Student: The target is a type II toxin-antitoxin system RelE/ParE family toxin from Pseudomonadota.

Target sequence: MYEVVATPAFKLCLDRLICFLKTKYSPRKAQAIKSKIKKKLATNLPENPHIAPISNRLIELGIKDFRQYPVDKHNMVFYRINEDKKQLVLLAVMDSRQNIQKLLLEVMLLS

Starting binder sequence: SEQEEKEKKFFQRAGRKLDKKRKELLKRAKDKEKVSLLVIVVKIALFLGLAQGQSLDELEELVEEGKEHFEGVVERQ

Structure prediction before any mutation:
Amino acid sequence: MYEVVATPAFKLCLDRLICFLKTKYSPRKAQAIKSKIKKKLATNLPENPHIAPISNRLIELGIKDFRQYPVDKHNMVFYRINEDKKQLVLLAVMDSRQNIQKLLLEVMLLS
Amino acid sequence: SEQEEKEKKFFQRAGRKLDKKRKELLKRAKDKEKVSLLVIVVKIALFLGLAQGQSLDELEELVEEGKEHFEGVVERQ
């Protein structure tokens, strides 16, 4: 079973996602969605780390080991697999309705 | 299709531009992991921007803005 490792960029993305969800829904629902994401990353994904395909578009950009895992209809996690260390390295998480350019600029400035 | 091939060529070219800039900056950067992470972040933004309906012209602007940002980050180190 793979060890789950969260990067600083992932942690920032998660914080921003929770703020977005609190505004979109409510603090209570934002926490419920956060808990759902964490549970899937701690259990479902480590049990099947290759379940998400590698995107051809990411390969074209020169990213060969990144995978996109849809946690639910809107929430996506980007991760890579370190086969040597048996680690799932979490890189980012976001809602498909977020302003992705704004989010990524914030991550670039803080990380 | 012709549009799909145009998008493929754009992404291959954008990837090469960003990787070239990364390699140049890694020769000078004090925090090399940060530079590598920022390049990955821009690549993900390009991927998601197309999926969200941004034009290739808009994505080209993001590539250039990203390269300028990487340079600024290295200079501030």

Tutor: All structures and binding outcomes here are computed predictions, not measurements.

Student: What does E4H+F70K do?

Tutor: It is predicted to impair binding. In the parent sequence, binder Glu4 in helix 1 only grazes target Arg57, and binder Phe70 in helix 3 has no consistent partner. The new design cannot be placed reliably on the target, and those sparse contacts do not explain why.

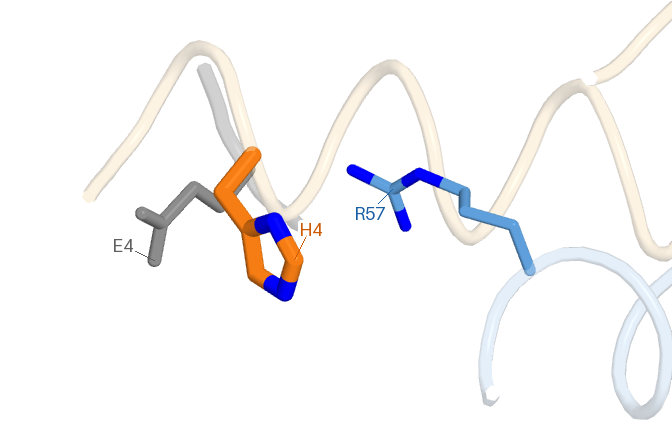
E4H is overlaid on the parent's pose near target Arg57, with the old side chain gray, the new one orange and the target blue. These views use one predicted model apiece and draw its polar contacts as dashes; the discussion ignores those that don't recur across predictions.

Student: How about K43H+F70Y?

Tutor: That is a far poorer predicted binder, with no dependable pose. Binder Lys43, in helix 2, lies against target Leu61 and Ile63 and hydrogen-bonds to the Leu61 backbone. Histidine may be too short to do the same, though the added hydroxyl at binder position 70 could also matter.

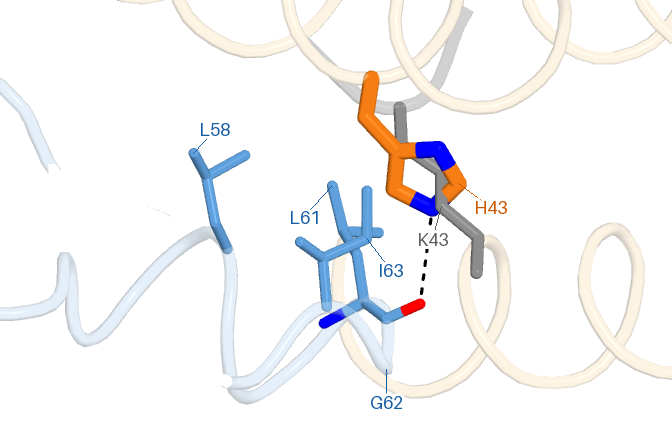
K43H is shown with target Leu58, Leu61, Gly62 and Ile63.

Student: And F11P+V41N?

Tutor: Predicted binding is severely impaired, and the pose becomes uncertain. Binder Phe11 in helix 1 rests on target Arg57 and Leu61, while binder Val41 in helix 2 meets target Leu104 and Met108. Proline tends to break helices, and asparagine is a polar partner for nonpolar side chains, so either could be responsible.

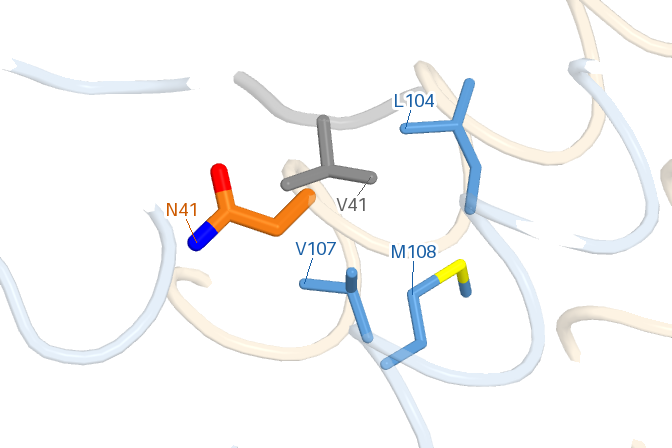
V41N is overlaid on the parent's pose beside target Leu104, Val107 and Met108.

Student: What happens with K8R+L62D?

Tutor: The design is a much poorer predicted binder and has no clear placement. In the parent, binder Lys8 touches target Glu60, and binder Leu62 in helix 3 just brushes target Gln101. Arginine preserves the positive charge, whereas aspartate puts a charge where leucine may support the binder's fold. That makes L62D the likelier cause, though it is not isolated.

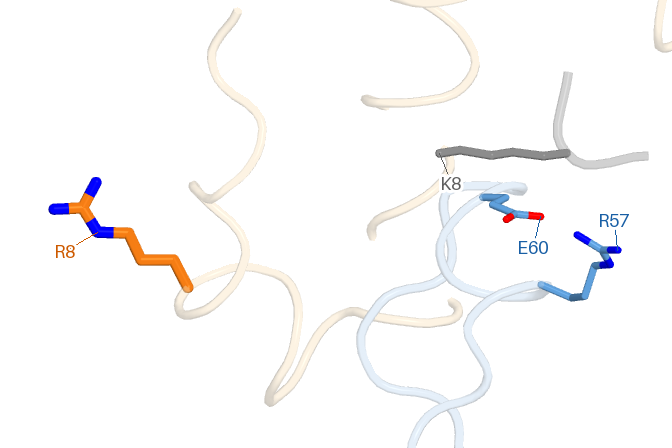
K8R is overlaid on the parent's pose with target Arg57 and Glu60.

Student: How does F11W+A45Y fare?

Tutor: It is predicted to impair binding greatly. Both substitutions add bulk at the interface, with binder Phe11 facing target Arg57 and Leu61, and binder Ala45 facing target Leu104. Crowding is plausible, especially from tyrosine, but there is no trustworthy pose to confirm it.

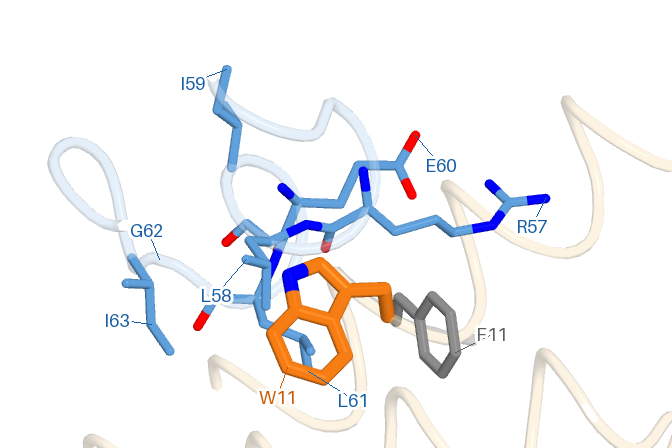
F11W is overlaid on the parent's pose along the target stretch from Arg57 to Ile63.

Student: What about K34Y alone?

Tutor: This is a far poorer predicted binder. Binder Lys34, early in helix 2, touches the target's last residue, Ser111, and hydrogen-bonds to its backbone. A flexible, positive side chain may suit that chain end better than a neutral ring, although tyrosine's own contacts are unresolved.

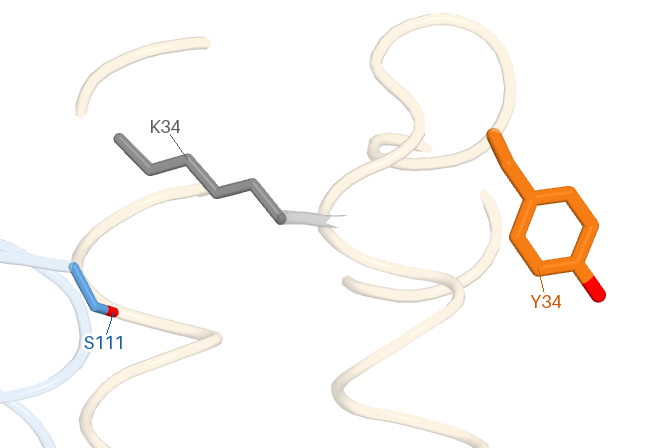
K34Y is overlaid on the parent's pose next to target Ser111.

Student: And L37F+L38R, further along that helix?

Tutor: The pair is predicted to impair binding sharply, leaving the pose in doubt. Binder Leu37 has no regular target contact, but its neighbor Leu38 lies against target Met108. Charged arginine probably suits that methionine poorly, though a contribution from phenylalanine cannot be excluded.

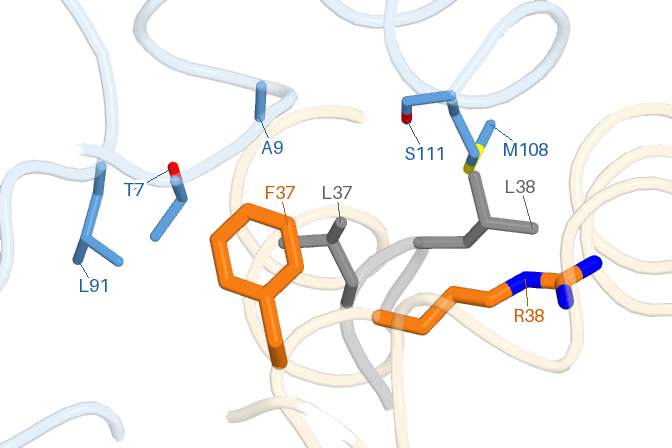
L37F+L38R is shown with target Thr7, Ala9, Leu91, Met108 and Ser111.

Student: What comes of L38N+V41L?

Tutor: A much poorer predicted binder, with no settled position on the target. Binder Leu38 and Val41 both touch target Met108, and the valine also reaches target Leu104. Asparagine removes nonpolar surface, while leucine needs more room than valine. Either might spoil the fit against this target helix.

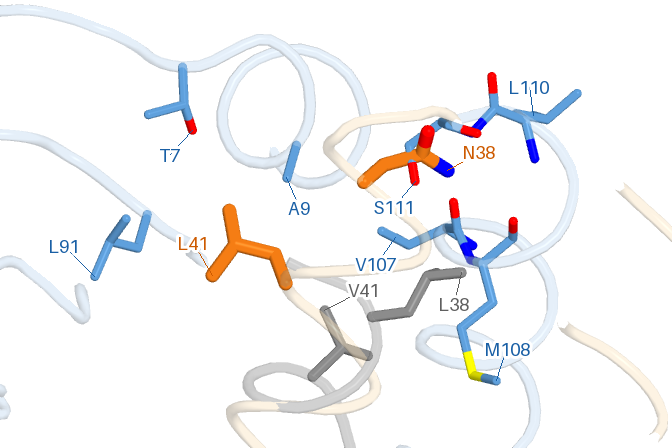
L38N+V41L is overlaid on the parent's pose with target residues including Leu91, Val107, Met108 and Ser111.

Student: How does F47L+L62S compare?

Tutor: Predicted binding is heavily impaired, and the new contacts cannot be assigned. Binder Phe47 in helix 2 sits among target Ser55, Arg57, Leu58 and Phe78, a space leucine would fill differently. Binder Leu62 only skims target Gln101, but small, polar serine could loosen the binder's own helices. The two effects cannot be separated.

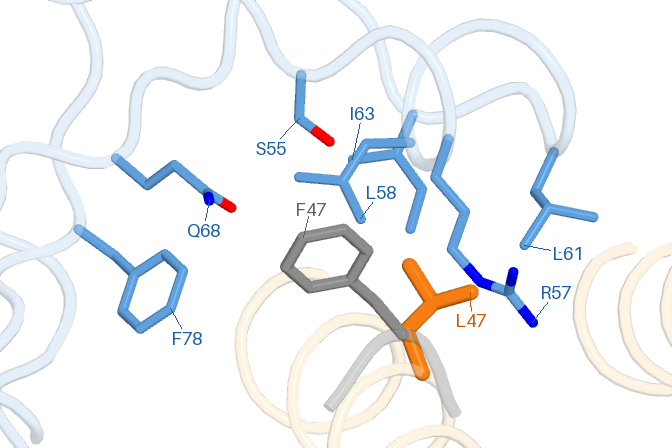
F47L is shown with target residues including Ser55, Arg57, Leu58 and Phe78.

Student: What does K43A do by itself?

Tutor: It gives a poorer predicted binder whose pose is uncertain. Alanine's methyl group cannot make lysine's hydrogen bond to the target Leu61 backbone, and it offers little surface to target Leu61 and Ile63. This single substitution suggests that the lysine side chain itself contributes.

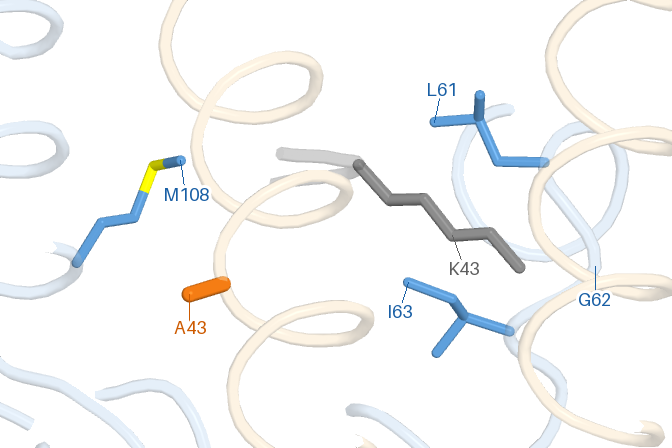
K43A is overlaid on the parent's pose with target Leu61, Gly62, Ile63 and Met108.

Student: And F70L by itself?

Tutor: It is predicted to improve binding greatly, and this design becomes the parent sequence. Binder Leu70 rests against target Met108, whereas phenylalanine had no consistent contact. Helix 2 adjusts too: binder Leu37, Leu38 and Val42 gain contacts with target Thr7, Ser111 and Leu104, respectively, while binder Val41 loses target Leu104 and binder Leu46 loses target Leu61. A smaller side chain that stays hydrophobic may let helices 2 and 3 settle better around the methionine.

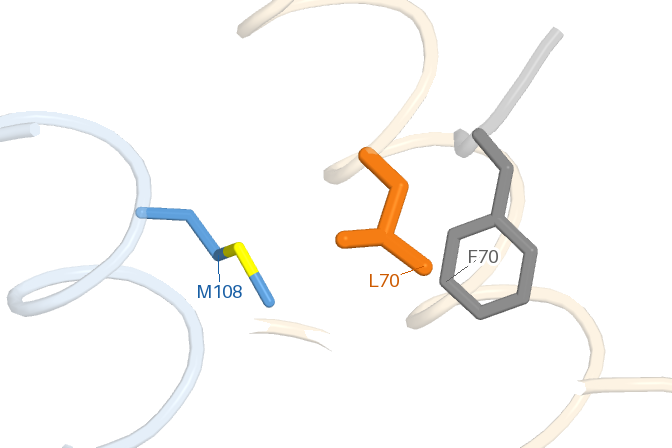
F70L is shown with target Met108.

Student: From that parent, what does L38N+L70I do?

Tutor: It makes a far poorer predicted binder that cannot be reliably positioned. Both binder leucines touch target Met108, and Leu38 also meets target Ser111. Asparagine is polar, and isoleucine branches closer to the backbone, so either could disturb that fit. Both designs containing L38N fare badly, but neither isolates it.

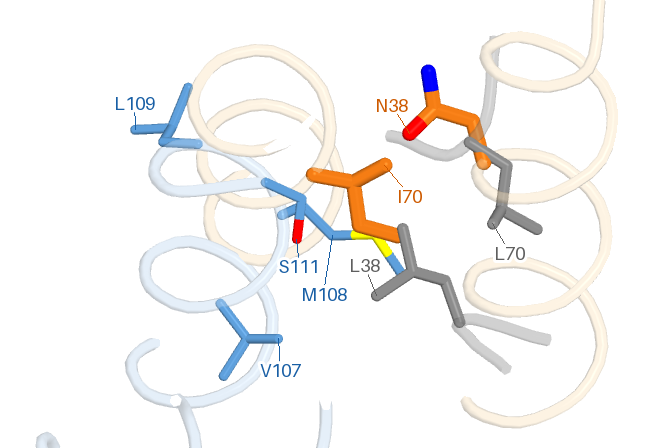
L38N+L70I is overlaid on the parent's pose with target Val107, Met108, Leu109 and Ser111.

Student: What about L48M+H69L?

Tutor: This is a better predicted binder, and both substitutions carry forward. Binder Met48 in helix 2 keeps leucine's contacts with target Phe78, Met94 and Ile100 and adds target Ser96. Binder Leu69 in helix 3 touches target Leu104, Leu105 and Met108, just as histidine does in the parent. Methionine's reach may help, as may leucine's closer match to a nonpolar patch, but neither can take the credit alone.

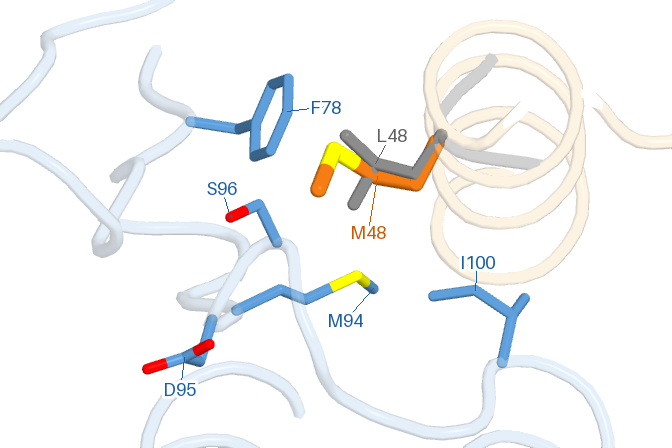
L48M is shown with target Phe78, Met94, Asp95, Ser96 and Ile100.

Student: How does L37E+F47V fare?

Tutor: The pair is predicted to improve binding and joins the parent sequence. Binder Glu37 keeps the contact with target Thr7, adds target Ala9 and Leu91, and hydrogen-bonds to the Ala9 backbone. Binder Val47 retains target Arg57 and Leu58 but gives up Gln68 and Phe78.

Elsewhere, binder Ile40 gains target Leu91, binder Ile44 trades target Phe66 for Leu58 and Ala92, and binder Gln52 loses target Ile100. Helix 2 may be seating differently because of the new hydrogen bond, the smaller side chain or both. In this setting, binder position 47 does not need a ring.

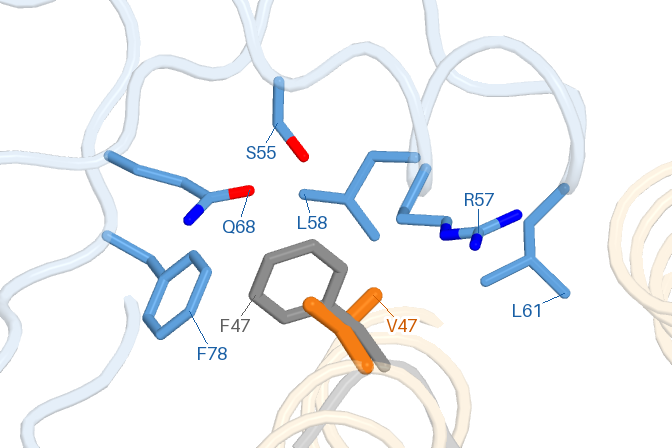
F47V is shown with target residues including Arg57, Leu58, Gln68 and Phe78.

Student: What happens with K43F?

Tutor: It is predicted to impair binding. Binder Phe43 touches target Ile63 and Phe66 but loses target Leu61, including the backbone hydrogen bond. Binder Lys8 and Gln12 lose target Glu60, which now lies near the like-charged binder Glu4, and binder Phe11 exchanges target Arg57 for Ile63. A new hydrogen bond from binder Glu37 to target Thr7 does not make up the difference. Lysine may therefore help keep helix 1 aligned with the target.

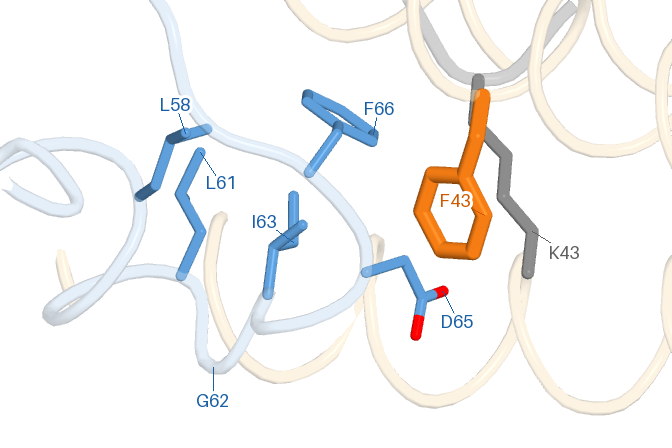
K43F is shown with target residues including Leu61, Ile63 and Phe66.

Student: And E37I+K43M?

Tutor: That is a far poorer predicted binder, without a credible pose. In the parent, binder Glu37 and Lys43 hydrogen-bond to the backbones of target Ala9 and Leu61, respectively. The replacements offer nonpolar surface but lack those polar tips, which probably removes anchoring along helix 2. How much each contributes is unknown.

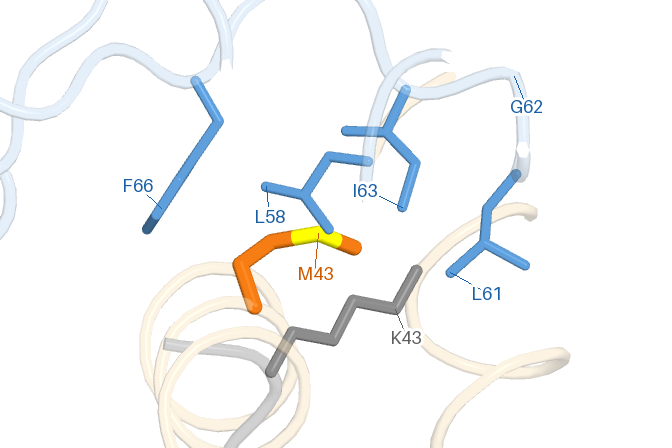
K43M is shown with target Leu58, Leu61, Gly62, Ile63 and Phe66.

Student: What does S36E+E37Q do?

Tutor: Predicted binding is essentially unchanged, so the parent sequence stays. Binder position 36 has no persistent target contact as serine or glutamate. Binder Gln37 keeps target Thr7 and Leu91 but loses Ala9 and its hydrogen bond, while binder Leu46 regains target Leu61. Neither that bond nor a negative charge at position 37 seems indispensable here.

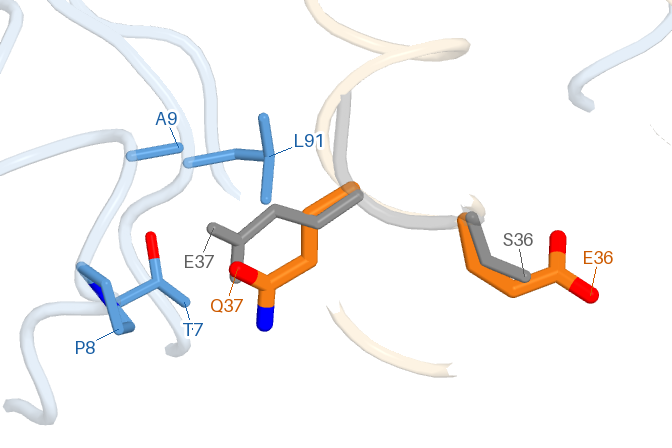
S36E+E37Q is shown with target Thr7, Pro8, Ala9 and Leu91.

Student: Which design ranks best overall?

Tutor: The one carrying L37E+F47V+L48M+H69L+F70L. It is a far better predicted binder than the start, and its interface is modelled with confidence.

Its sequence: SEQEEKEKKFFQRAGRKLDKKRKELLKRAKDKEKVSELVIVVKIALVMGLAQGQSLDELEELVEEGKELLEGVVERQ

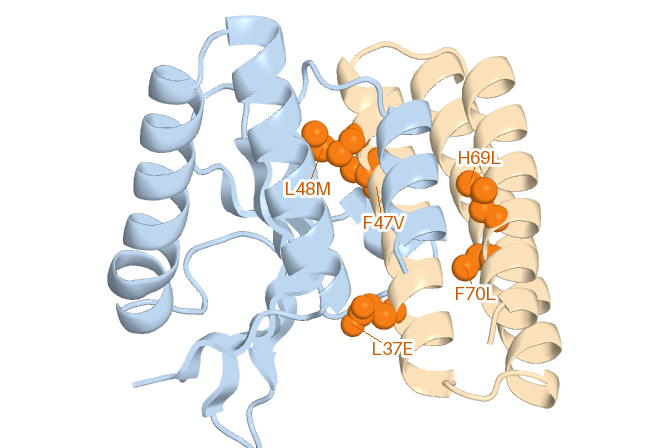
The whole final complex shows the target in pale blue and the binder in pale orange, with side chains that differ from the start as orange spheres.

Student: So what does this target want from a binder?

Tutor: The predictions favor aliphatic side chains against the target helix bearing Leu104, Leu105 and Met108, supplied by binder Leu38, Val42, Leu62, Leu69, Leu70 and Val73. Leucine in place of phenylalanine at position 70 has the clearest individual support. Binder Ile40, Ile44, Val47 and Met48 cover another largely nonpolar surface around target Leu58, Phe78, Leu91 and Met94.

Around these patches, they favor polar side chains that reach the target's backbone, above all binder Lys43 at target Leu61. Binder Gln52 and Arg76 also bond to backbone, and position 37 accommodates glutamate or glutamine. In helix 1, binder Glu7 forms a salt bridge with target Arg57, and binder Phe11 covers target Arg57 and Leu61.

The predictions disfavor replacing binder Lys43 and, in the starting sequence, putting tyrosine at position 34. More tentatively, since these substitutions come in pairs, they argue against polar or charged residues at binder positions 38, 41 and 62, a large ring at 45 and proline within helix 1.